Side-chain replacements in a minibinder against a YiiD C-terminal domain-containing protein

The starting design was a 64-residue minibinder, two helices joined by a long acidic loop, modelled against a YiiD C-terminal domain-containing protein from Actinomycetota. All structures and effects on binding described here came from structure prediction, and none from measurement in a laboratory.

Target sequence: MENMPTQVPMVGTLNIEYLELNADHALLRMPDQPEYHNHIGGIHAGAMFTLAETASGAIVLAEFGDKFDRVVPLAVQATIRYLKVAMGPLTAEATMNATVDEVLADLESGTRPEFTVDVAIRDESGTQTGAMTIIWTLKRLKK

Starting binder sequence: QELTAEEIAQAIEAFAFMMYAAQRSNGDDDDDDEVETDMPDSFREMIARMAREFHRRVREQRRQ

Predicted structure:
Amino acid sequence: MENMPTQVPMVGTLNIEYLELNADHALLRMPDQPEYHNHIGGIHAGAMFTLAETASGAIVLAEFGDKFDRVVPLAVQATIRYLKVAMGPLTAEATMNATVDEVLADLESGTRPEFTVDVAIRDESGTQTGAMTIIWTLKRLKK
Amino acid sequence: QELTAEEIAQAIEAFAFMMYAAQRSNGDDDDDDEVETDMPDSFREMIARMAREFHRRVREQRRQ
Repeated sequence: MENMPTQVPMVGTLNIEYLELNADHALLRMPDQPEYHNHIGGIHAGAMFTLAETASGAIVLAEFGDKFDRVVPLAVQATIRYLKVAMGPLTAEATMNATVDEVLADLESGTRPEFTVDVAIRDESGTQTGAMTIIWTLKRLKK
Repeated sequence: QELTAEEIAQAIEAFAFMMYAAQRSNGDDDDDDEVETDMPDSFREMIARMAREFHRRVREQRRQ
């Protein structure tokens, strides 16, 4: 019957800044921008979702980008909770809950790997305003 | 050596497009270990090259 819409927002339109990208960890920042405010002056939920998804995607690129000629990472599921009204600049801190070696071992064994990335969204005071859990898989390209 | 915001945005945009193209390949749903992307090979190769460069530069930053 239907396909769920995939929200694929442009990173450049949100002026997302990369602050840190290490093994299995990413920290991104979105500056406060009036065009992404909701009707009460907080940051629109879609922008928060985009920030969190971008942080998750940055880890996948950082850890698996050298495999993209043979493998396509796919998001299986994303769940976001909006915990508090988000004001001002936000950061998203993403953490991968598996090691790269574990994921690659699954892929090499013929098992379809799945791994979870958790993202915490915080305002400038350090208050967590949102949380995302996203499940990724890796599929081989047909050739 | 630092990744610029534009470079990060381009890499993530290219990655998002690759995912979209793979999802549009209806012949390769959850039951298959393999997937096709609905895009020209030259474009897919460009995305892979951008992703490889992103990966390389992050690893270099990490060794600092």

The binder's first helix lay across a largely nonpolar surface, with Phe15 settled among target Gly57, Val60, Phe68, Pro73 and Trp136. Its loop ran beside the target's basic C-terminal segment, where binder Asp33 and Val35 made backbone hydrogen bonds with target Arg140 and Lys142. The second helix covered target Leu21 and the stretch from Leu61 to Asp69, with salt bridges from binder Arg52 to target Asp69 and from binder Arg59 to target Glu63. A script chose the replacements, all in the binder, and each variant was built on and compared with the best design so far.

Variant 1. With p.Arg52Gly/p.Val58Tyr, the modelled interface deteriorated. In the second helix, Arg52 had lain against target Asp66 and paired with Asp69, while Val58 had rested on target Leu21 and Ala62. The variant could not be placed with confidence, so its own contacts were unknown. Glycine tends to destabilize a helix, and tyrosine may have been too large for the valine's place.

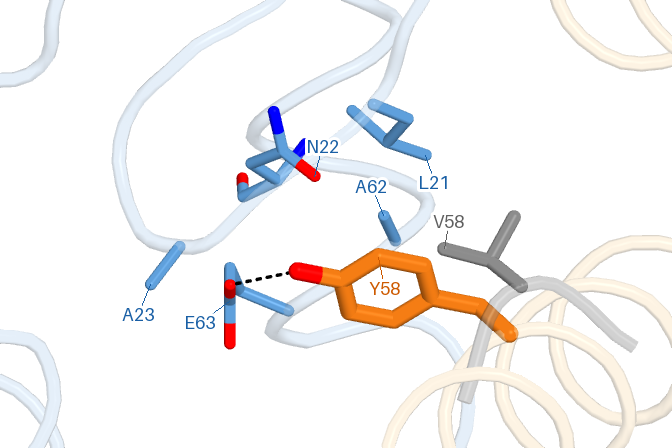
The p.Val58Tyr site near target Leu21, Ala62 and Glu63, with the old side chain in gray, the new one in orange and target residues in blue. Throughout, dashed lines are the polar contacts of just the one model drawn; the text follows the consensus of the predictions, so the two can differ.

Variant 2. The combination p.Glu2Lys/p.Gln23Lys/p.Thr37Glu/p.Arg44Tyr was inferior by the score and gave no dependable pose. Glu2 had made no lasting contact, Gln23 had grazed target Leu74, and Thr37 had grazed target Val72 and Leu141. Arg44 had leaned on that same leucine, close to the like charge of target Lys143. Any relief of this repulsion was perhaps outweighed by placing charges beside nonpolar side chains.

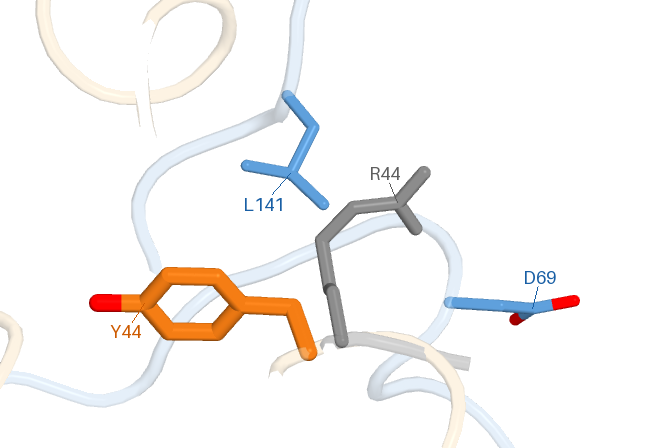
The p.Arg44Tyr site with target Asp69 and Leu141.

Variant 3. The replacements p.Asp32Trp/p.Arg44Tyr/p.Ala51Ser/p.Arg52Asn also made the modelled interface deteriorate, and left the binder's position uncertain. In the loop, Asp32 had hydrogen-bonded through its backbone to target Arg112 and Lys139 and formed a salt bridge with Lys142. Tryptophan brought a large ring to this polar setting. Serine put a hydroxyl where Ala51 had met target Gly65 and Phe68, and both arginine contacts were altered too, so no single cause could be identified.

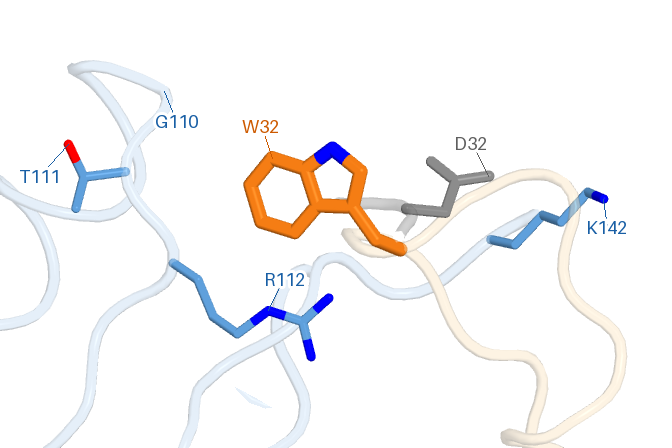
The p.Asp32Trp site near target Gly110, Arg112 and Lys142.

Variant 4. By the score, p.Ala9Gly/p.Asp32Tyr was inferior. Ala9 had no steady partner on the target, but glycine could have loosened the first helix. Position 32 again received an aromatic ring between target Arg112 and Lys142. Without a reliable model of the complex, both explanations remained conjecture.

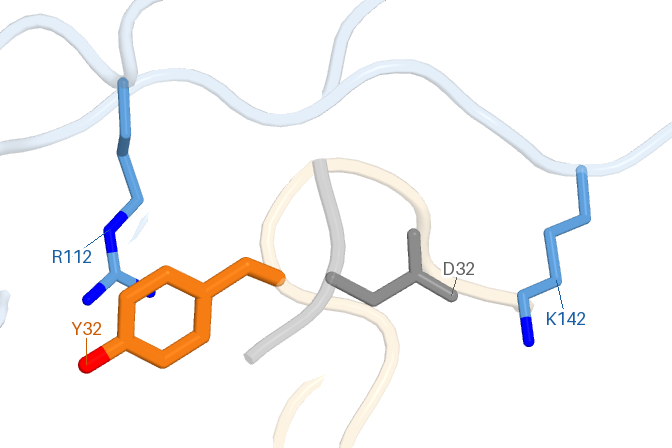
The p.Asp32Tyr site with target Arg112 and Lys142.

Variant 5. The modelled interface deteriorated with p.Met18Leu/p.Asp30Glu/p.Val35Ile/p.His55Tyr. Met18 had touched target Phe68 and Val72, the Asp30 backbone had bonded to target Arg112, and Val35 had sat against target Val72 and Lys139. His55 had formed a hydrogen bond to the backbone of target Ala62. These were fairly conservative exchanges, no trustworthy pose emerged, and the old contacts did not explain the result.

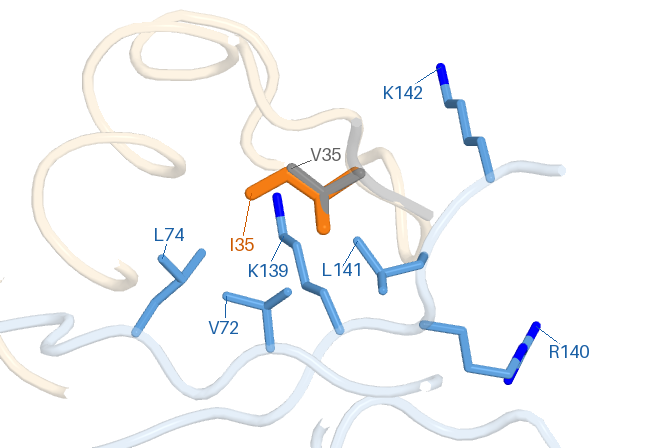
The p.Val35Ile site among target Val72, Leu74 and Lys139 to Lys142.

Variant 6. The pair p.Asp29Tyr/p.Phe54Met proved inferior by the score, with the docking unresolved. Asp29 had only brushed target Lys139, whereas Phe54, in the second helix, had covered target Leu21, Leu61 and Ala62. Methionine kept the nonpolar character, but a flexible chain may have covered that patch less well than a flat ring.

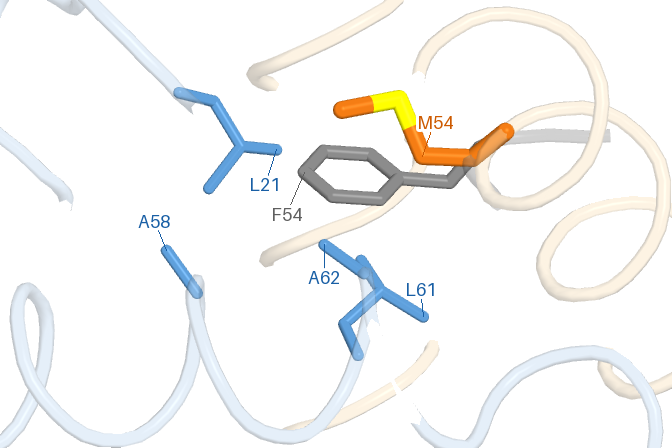
The p.Phe54Met site with target Leu21, Ala58, Leu61 and Ala62.

Variant 7. Introducing p.Asp28Ser/p.Ala48Trp caused the modelled interface to deteriorate. Asp28 had been free of persistent contacts, while Ala48 had sat directly against target Phe68 and Asp69. Tryptophan might have held the second helix away from that surface, although the prediction was too uncertain to show it.

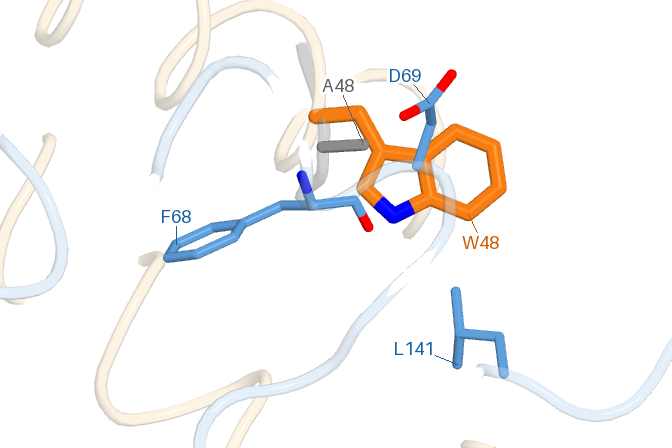
The p.Ala48Trp site near target Phe68, Asp69 and Leu141.

Variant 8. The set p.Phe15Tyr/p.Ala22Glu/p.Glu34Gly/p.Glu36Arg came out inferior by the score and found no convincing placement. Tyrosine added a hydroxyl to the ring in the nonpolar pocket around target Val60 and Phe68, and glutamate put a charge where Ala22 had skimmed target Val72 and Leu74. Glu34 and Glu36 had both lain against target Lys142, so the loop also became less complementary in charge. Any of these could have contributed.

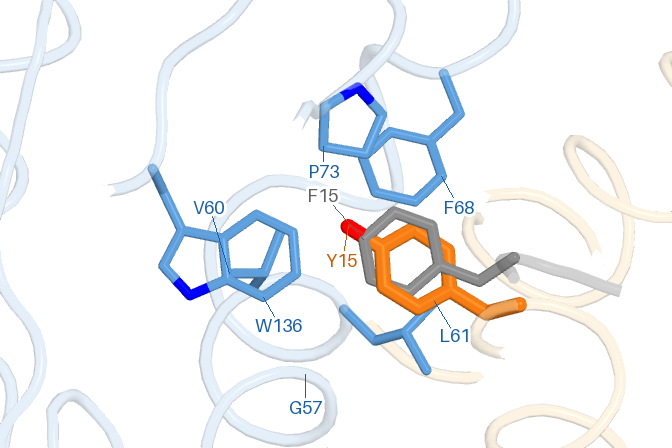
The p.Phe15Tyr site among target Gly57, Val60, Phe68, Pro73 and Trp136.

Variant 9. With p.Asp33Glu/p.Val35Leu, the modelled interface again deteriorated, and no pose was well supported. Both residues had paired with the target's backbone, and Asp33 had also formed a salt bridge with target Arg112. Glutamate preserved the charge, but leucine lacks valine's beta-branching and may have been less suited to this extended stretch.

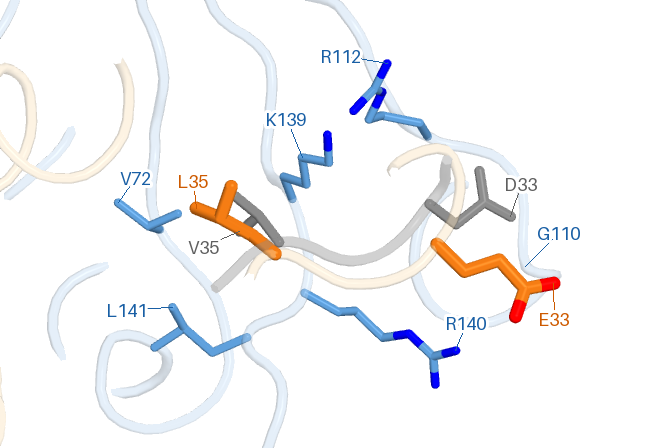
The p.Val35Leu and p.Asp33Glu sites near target Val72, Arg112, Lys139 and Arg140.

Variant 10. The replacements p.Ala11Tyr/p.Ala16Glu/p.Met19Asp/p.Phe54Arg were far inferior by the score. Ala16 had contacted target Val8, Met19 target Trp136, and Phe54 the patch around target Leu21 and Leu61. All three became charged, while Ala11, at the edge of target Leu61, became bulky. No credible pose was obtained, but the cost of burying several charges against nonpolar surface was a likely reason.

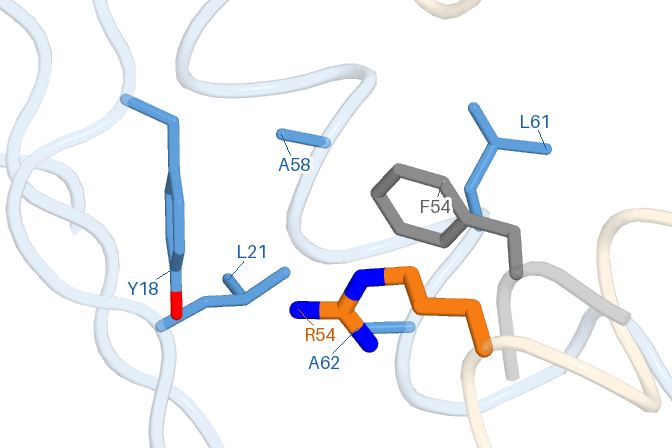
The p.Phe54Arg site, with the variant laid onto the earlier design's pose, near target Tyr18, Leu21, Leu61 and Ala62.

Variant 11. After p.Ile12Met/p.Asp33Glu/p.Glu34Ala/p.Arg44Gln, the modelled interface was essentially unchanged in quality, and the starting design remained the best design so far. Where Ile12 had met target Thr54, Met12 reached Tyr18, Gly57, Ala58 and Leu61. However, Glu33 lost the salt bridge to target Arg112 and the backbone bond to Arg140. Ala34 retained only its contact with target Lys142, and Gln44 merely brushed target Phe68 and Leu141. Gains along the first helix may have been offset by these losses.

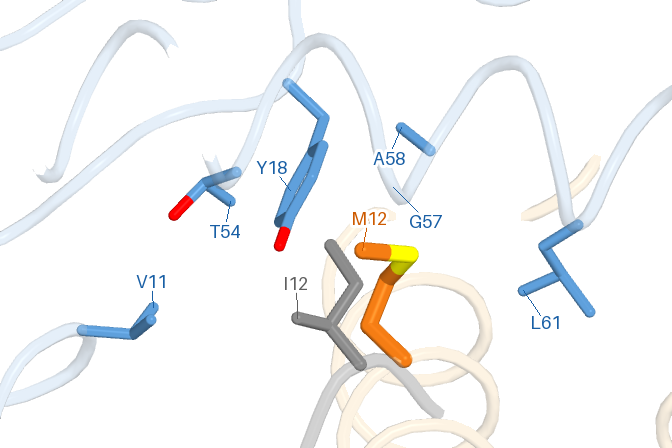
The p.Ile12Met site with target Tyr18, Thr54, Gly57, Ala58 and Leu61.

Variant 12. The score placed p.Phe15Tyr/p.Glu34Ser/p.Val35Glu/p.Glu36Asp as inferior. The pocket beside target Phe68 was again offered a hydroxyl, and the nonpolar contact of Val35 with target Val72 was entrusted to a charged side chain. Both flanking residues, which had touched target Lys142, were shortened. The binding mode was undetermined, and the effects could not be separated.

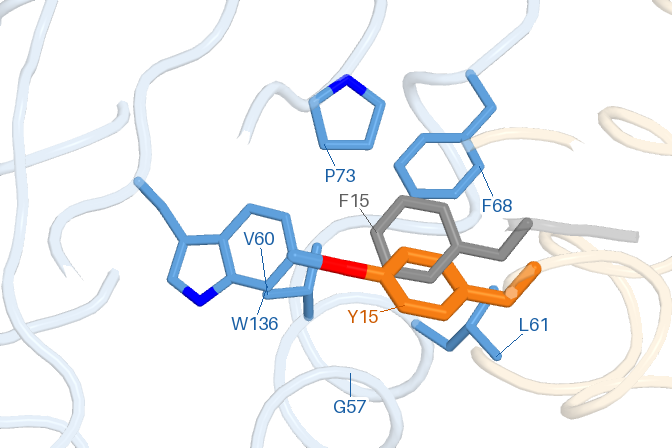
The p.Phe15Tyr site near target Val60, Leu61, Phe68 and Trp136.

Variant 13. For p.Ala11Ile/p.Phe15Asp, the modelled interface deteriorated and the pose was ambiguous. Ala11 had made only a glancing contact with target Leu61. The likelier cause was the aspartate, which removed the ring from the pocket and offered a small charged group to target Val60, Phe68 and Trp136.

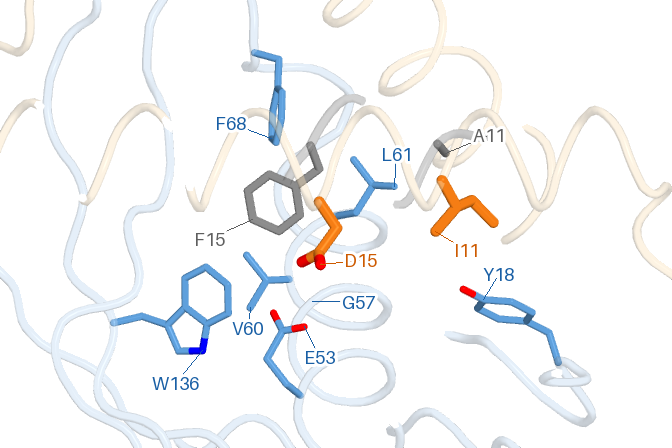
The p.Phe15Asp and p.Ala11Ile sites near target Gly57, Val60, Leu61, Phe68 and Trp136.

Variant 14. The pair p.Val35Pro/p.Gln61Asn was inferior by the score, with no secure placement. Gln61, near the binder's C terminus, had no regular partner. Proline has no amide hydrogen to donate, so it probably disturbed the backbone pairing that Val35 had made with target Arg140 and Lys142.

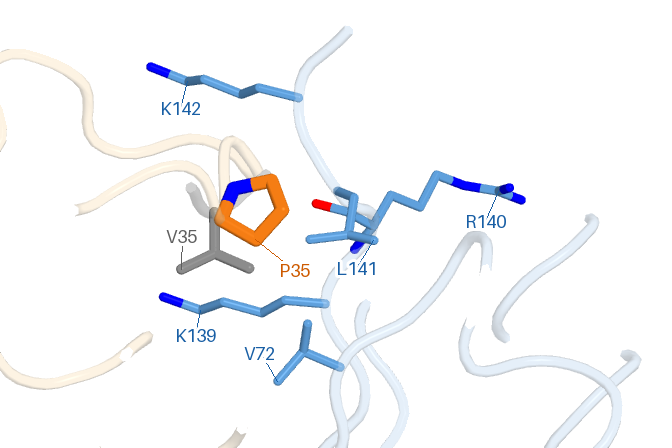
The p.Val35Pro site, with the variant laid onto the earlier design's pose, beside target Val72 and Lys139 to Lys142.

Variant 15. With p.Ile12Met/p.Ala51Leu, the modelled interface improved greatly, and both replacements were carried forward. Met12 again extended to target Tyr18, Gly57, Ala58 and Leu61. Ala51 had touched target Gly65 and Phe68, whereas Leu51 spanned Leu61 and Phe68, so the two helices now closed on target Leu61 with longer nonpolar side chains. Some neighbouring contacts shifted, with binder Ala22 gaining target Val72 and binder Phe15 losing target Trp136. Fuller burial of the nonpolar surface was a plausible explanation, although neither replacement was tested alone.

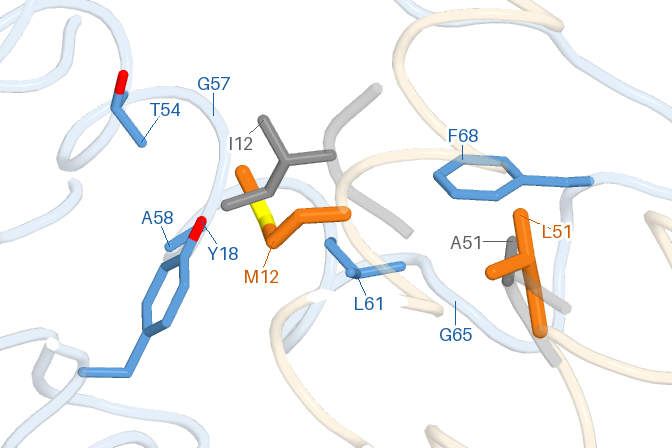
The p.Ile12Met and p.Ala51Leu sites with target Tyr18, Gly57, Ala58, Leu61 and Phe68.

Variant 16. Adding p.Ala5Ser/p.Thr37Met gave a design superior by the score, which became the best design so far. Near the start of the first helix, Ala5 had scarcely reached target Tyr18, but Ser5 rested against it and hydrogen-bonded to its backbone. In the loop, Met37 turned the threonine's marginal contacts with target Val72 and Leu141 into proper packing, while binder Val35 lost touch with that valine. Either newly engaged position could have supplied the gain.

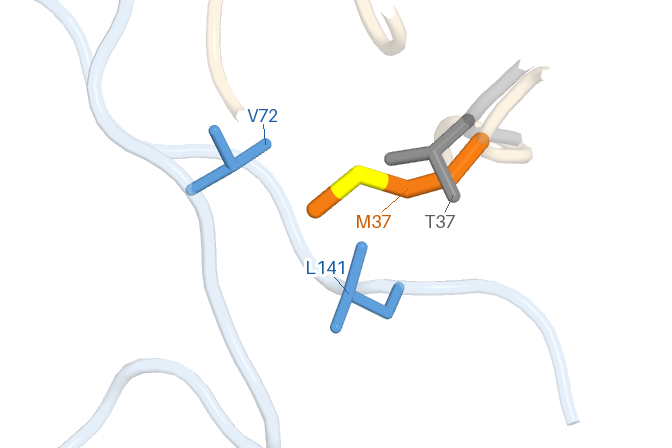
The p.Thr37Met site with target Val72 and Leu141.

Variant 17. The pair p.Asn26Gln/p.Val35Ile left the score about level and was not kept. Gln26, at the end of the first helix, found no steady partner, just as the asparagine had not. Ile35 preserved the backbone bonds to target Arg140 and Lys142 and the contact with Lys139, but gave up one with Leu141. A second beta-branched residue thus appeared tolerable here without offering an advantage.

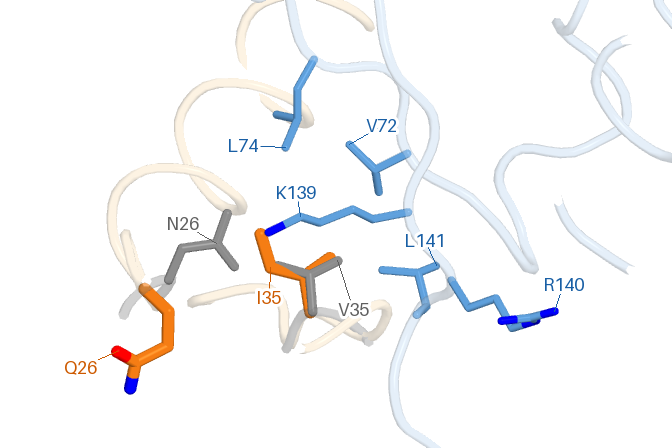
The p.Val35Ile and p.Asn26Gln sites near target Val72, Leu74, Lys139 and Leu141.

Variant 18. The modelled interface improved with p.Met18Leu/p.Asn26Gln/p.Asp32Ser/p.His55Tyr, and all four were retained. Leu18 kept the methionine's contact with target Phe68, though not with Val72. This time Gln26 hydrogen-bonded to target Lys139, as did the backbone of Ser32, whose aspartate predecessor had by now been only loosely engaged. Tyr55 gave up the histidine's hydrogen bond and lay over target Ala62, Gly65 and Asp66, where the small alanine and glycine presumably left room for its ring. Leu18 and Tyr55 had appeared in variant 5, and Gln26 in variant 17, without a net gain, so the benefit could have come from Ser32 or from the combination in this setting.

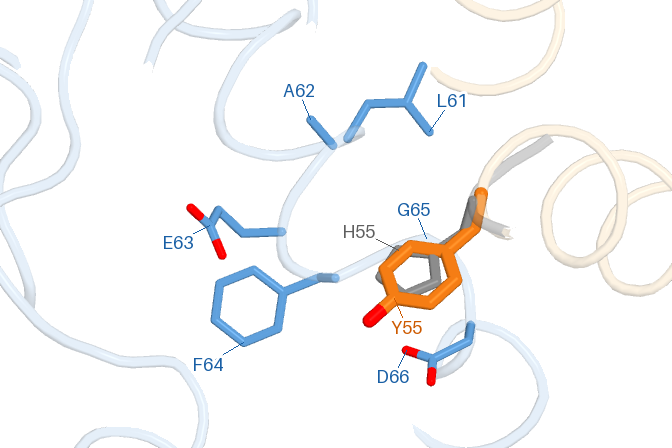
The p.His55Tyr site along target Leu61 to Asp66.

Variant 19. With p.Arg52Ala/p.Arg56Asp, the modelled interface neither improved nor deteriorated appreciably, and the pair was not adopted. Ala52 lost the salt bridge to target Asp69 but stayed against Asp66 and gained a backbone hydrogen bond with Gly65. Position 56 had no steady contact before or after. The salt bridge therefore seemed dispensable in this design, at least with a helix-favoring residue in its place.

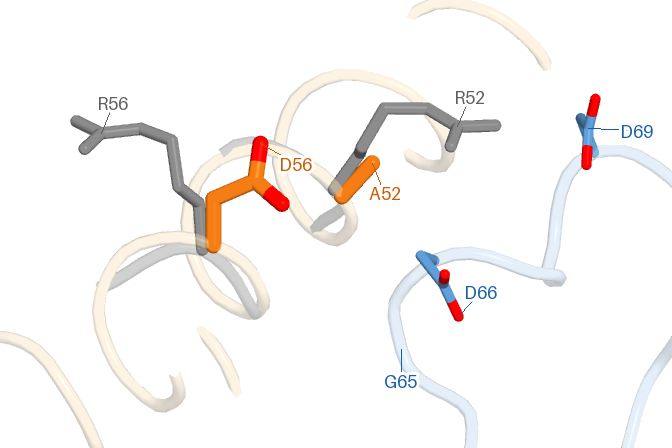
The p.Arg52Ala and p.Arg56Asp sites near target Gly65, Asp66 and Asp69.

The best design overall was variant 18, carrying p.Ala5Ser/p.Ile12Met/p.Met18Leu/p.Asn26Gln/p.Asp32Ser/p.Thr37Met/p.Ala51Leu/p.His55Tyr. It was far superior to the starting design by the score, and its interface was predicted with confidence.

Final binder sequence: QELTSEEIAQAMEAFAFLMYAAQRSQGDDDDSDEVEMDMPDSFREMIARMLREFYRRVREQRRQ

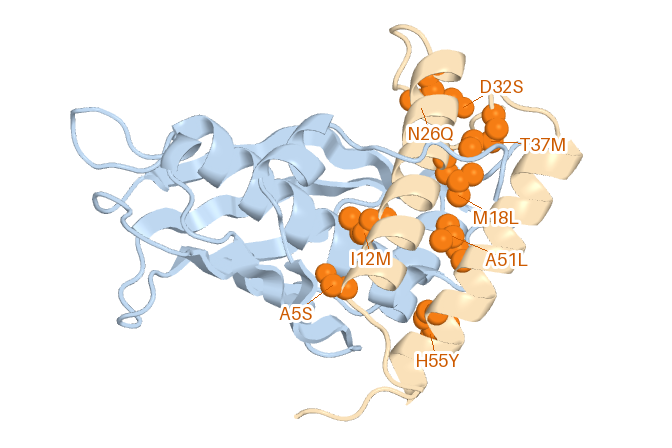
The whole final complex, with the target in pale blue, the binder in pale orange and the side chains that differ from the start as orange spheres.

For this target, the predictions favored thorough nonpolar coverage of its Leu61 and Phe68 and their surroundings. On the binder, that meant phenylalanines at 15 and 54, a long flexible methionine at 12 and leucine at 51, with leucine at 18 and tyrosine at 55 accommodated alongside. In the loop, they favored a beta-branched residue at 35 that preserved backbone pairing with target Arg140 and Lys142, and methionine at 37 against target Leu141. Polar side chains suited the margins, with serine at 5 beside target Tyr18, and glutamine at 26 and serine at 32 beside target Lys139.

The predictions disfavored variants with charges at nonpolar binder positions such as 15, 19 and 54, a hydroxyl on the ring at 15, large aromatics at 32, 48 or 58, glycine within the helices, or proline at 35. Because every variant combined several replacements, these preferences remained inferences about individual positions.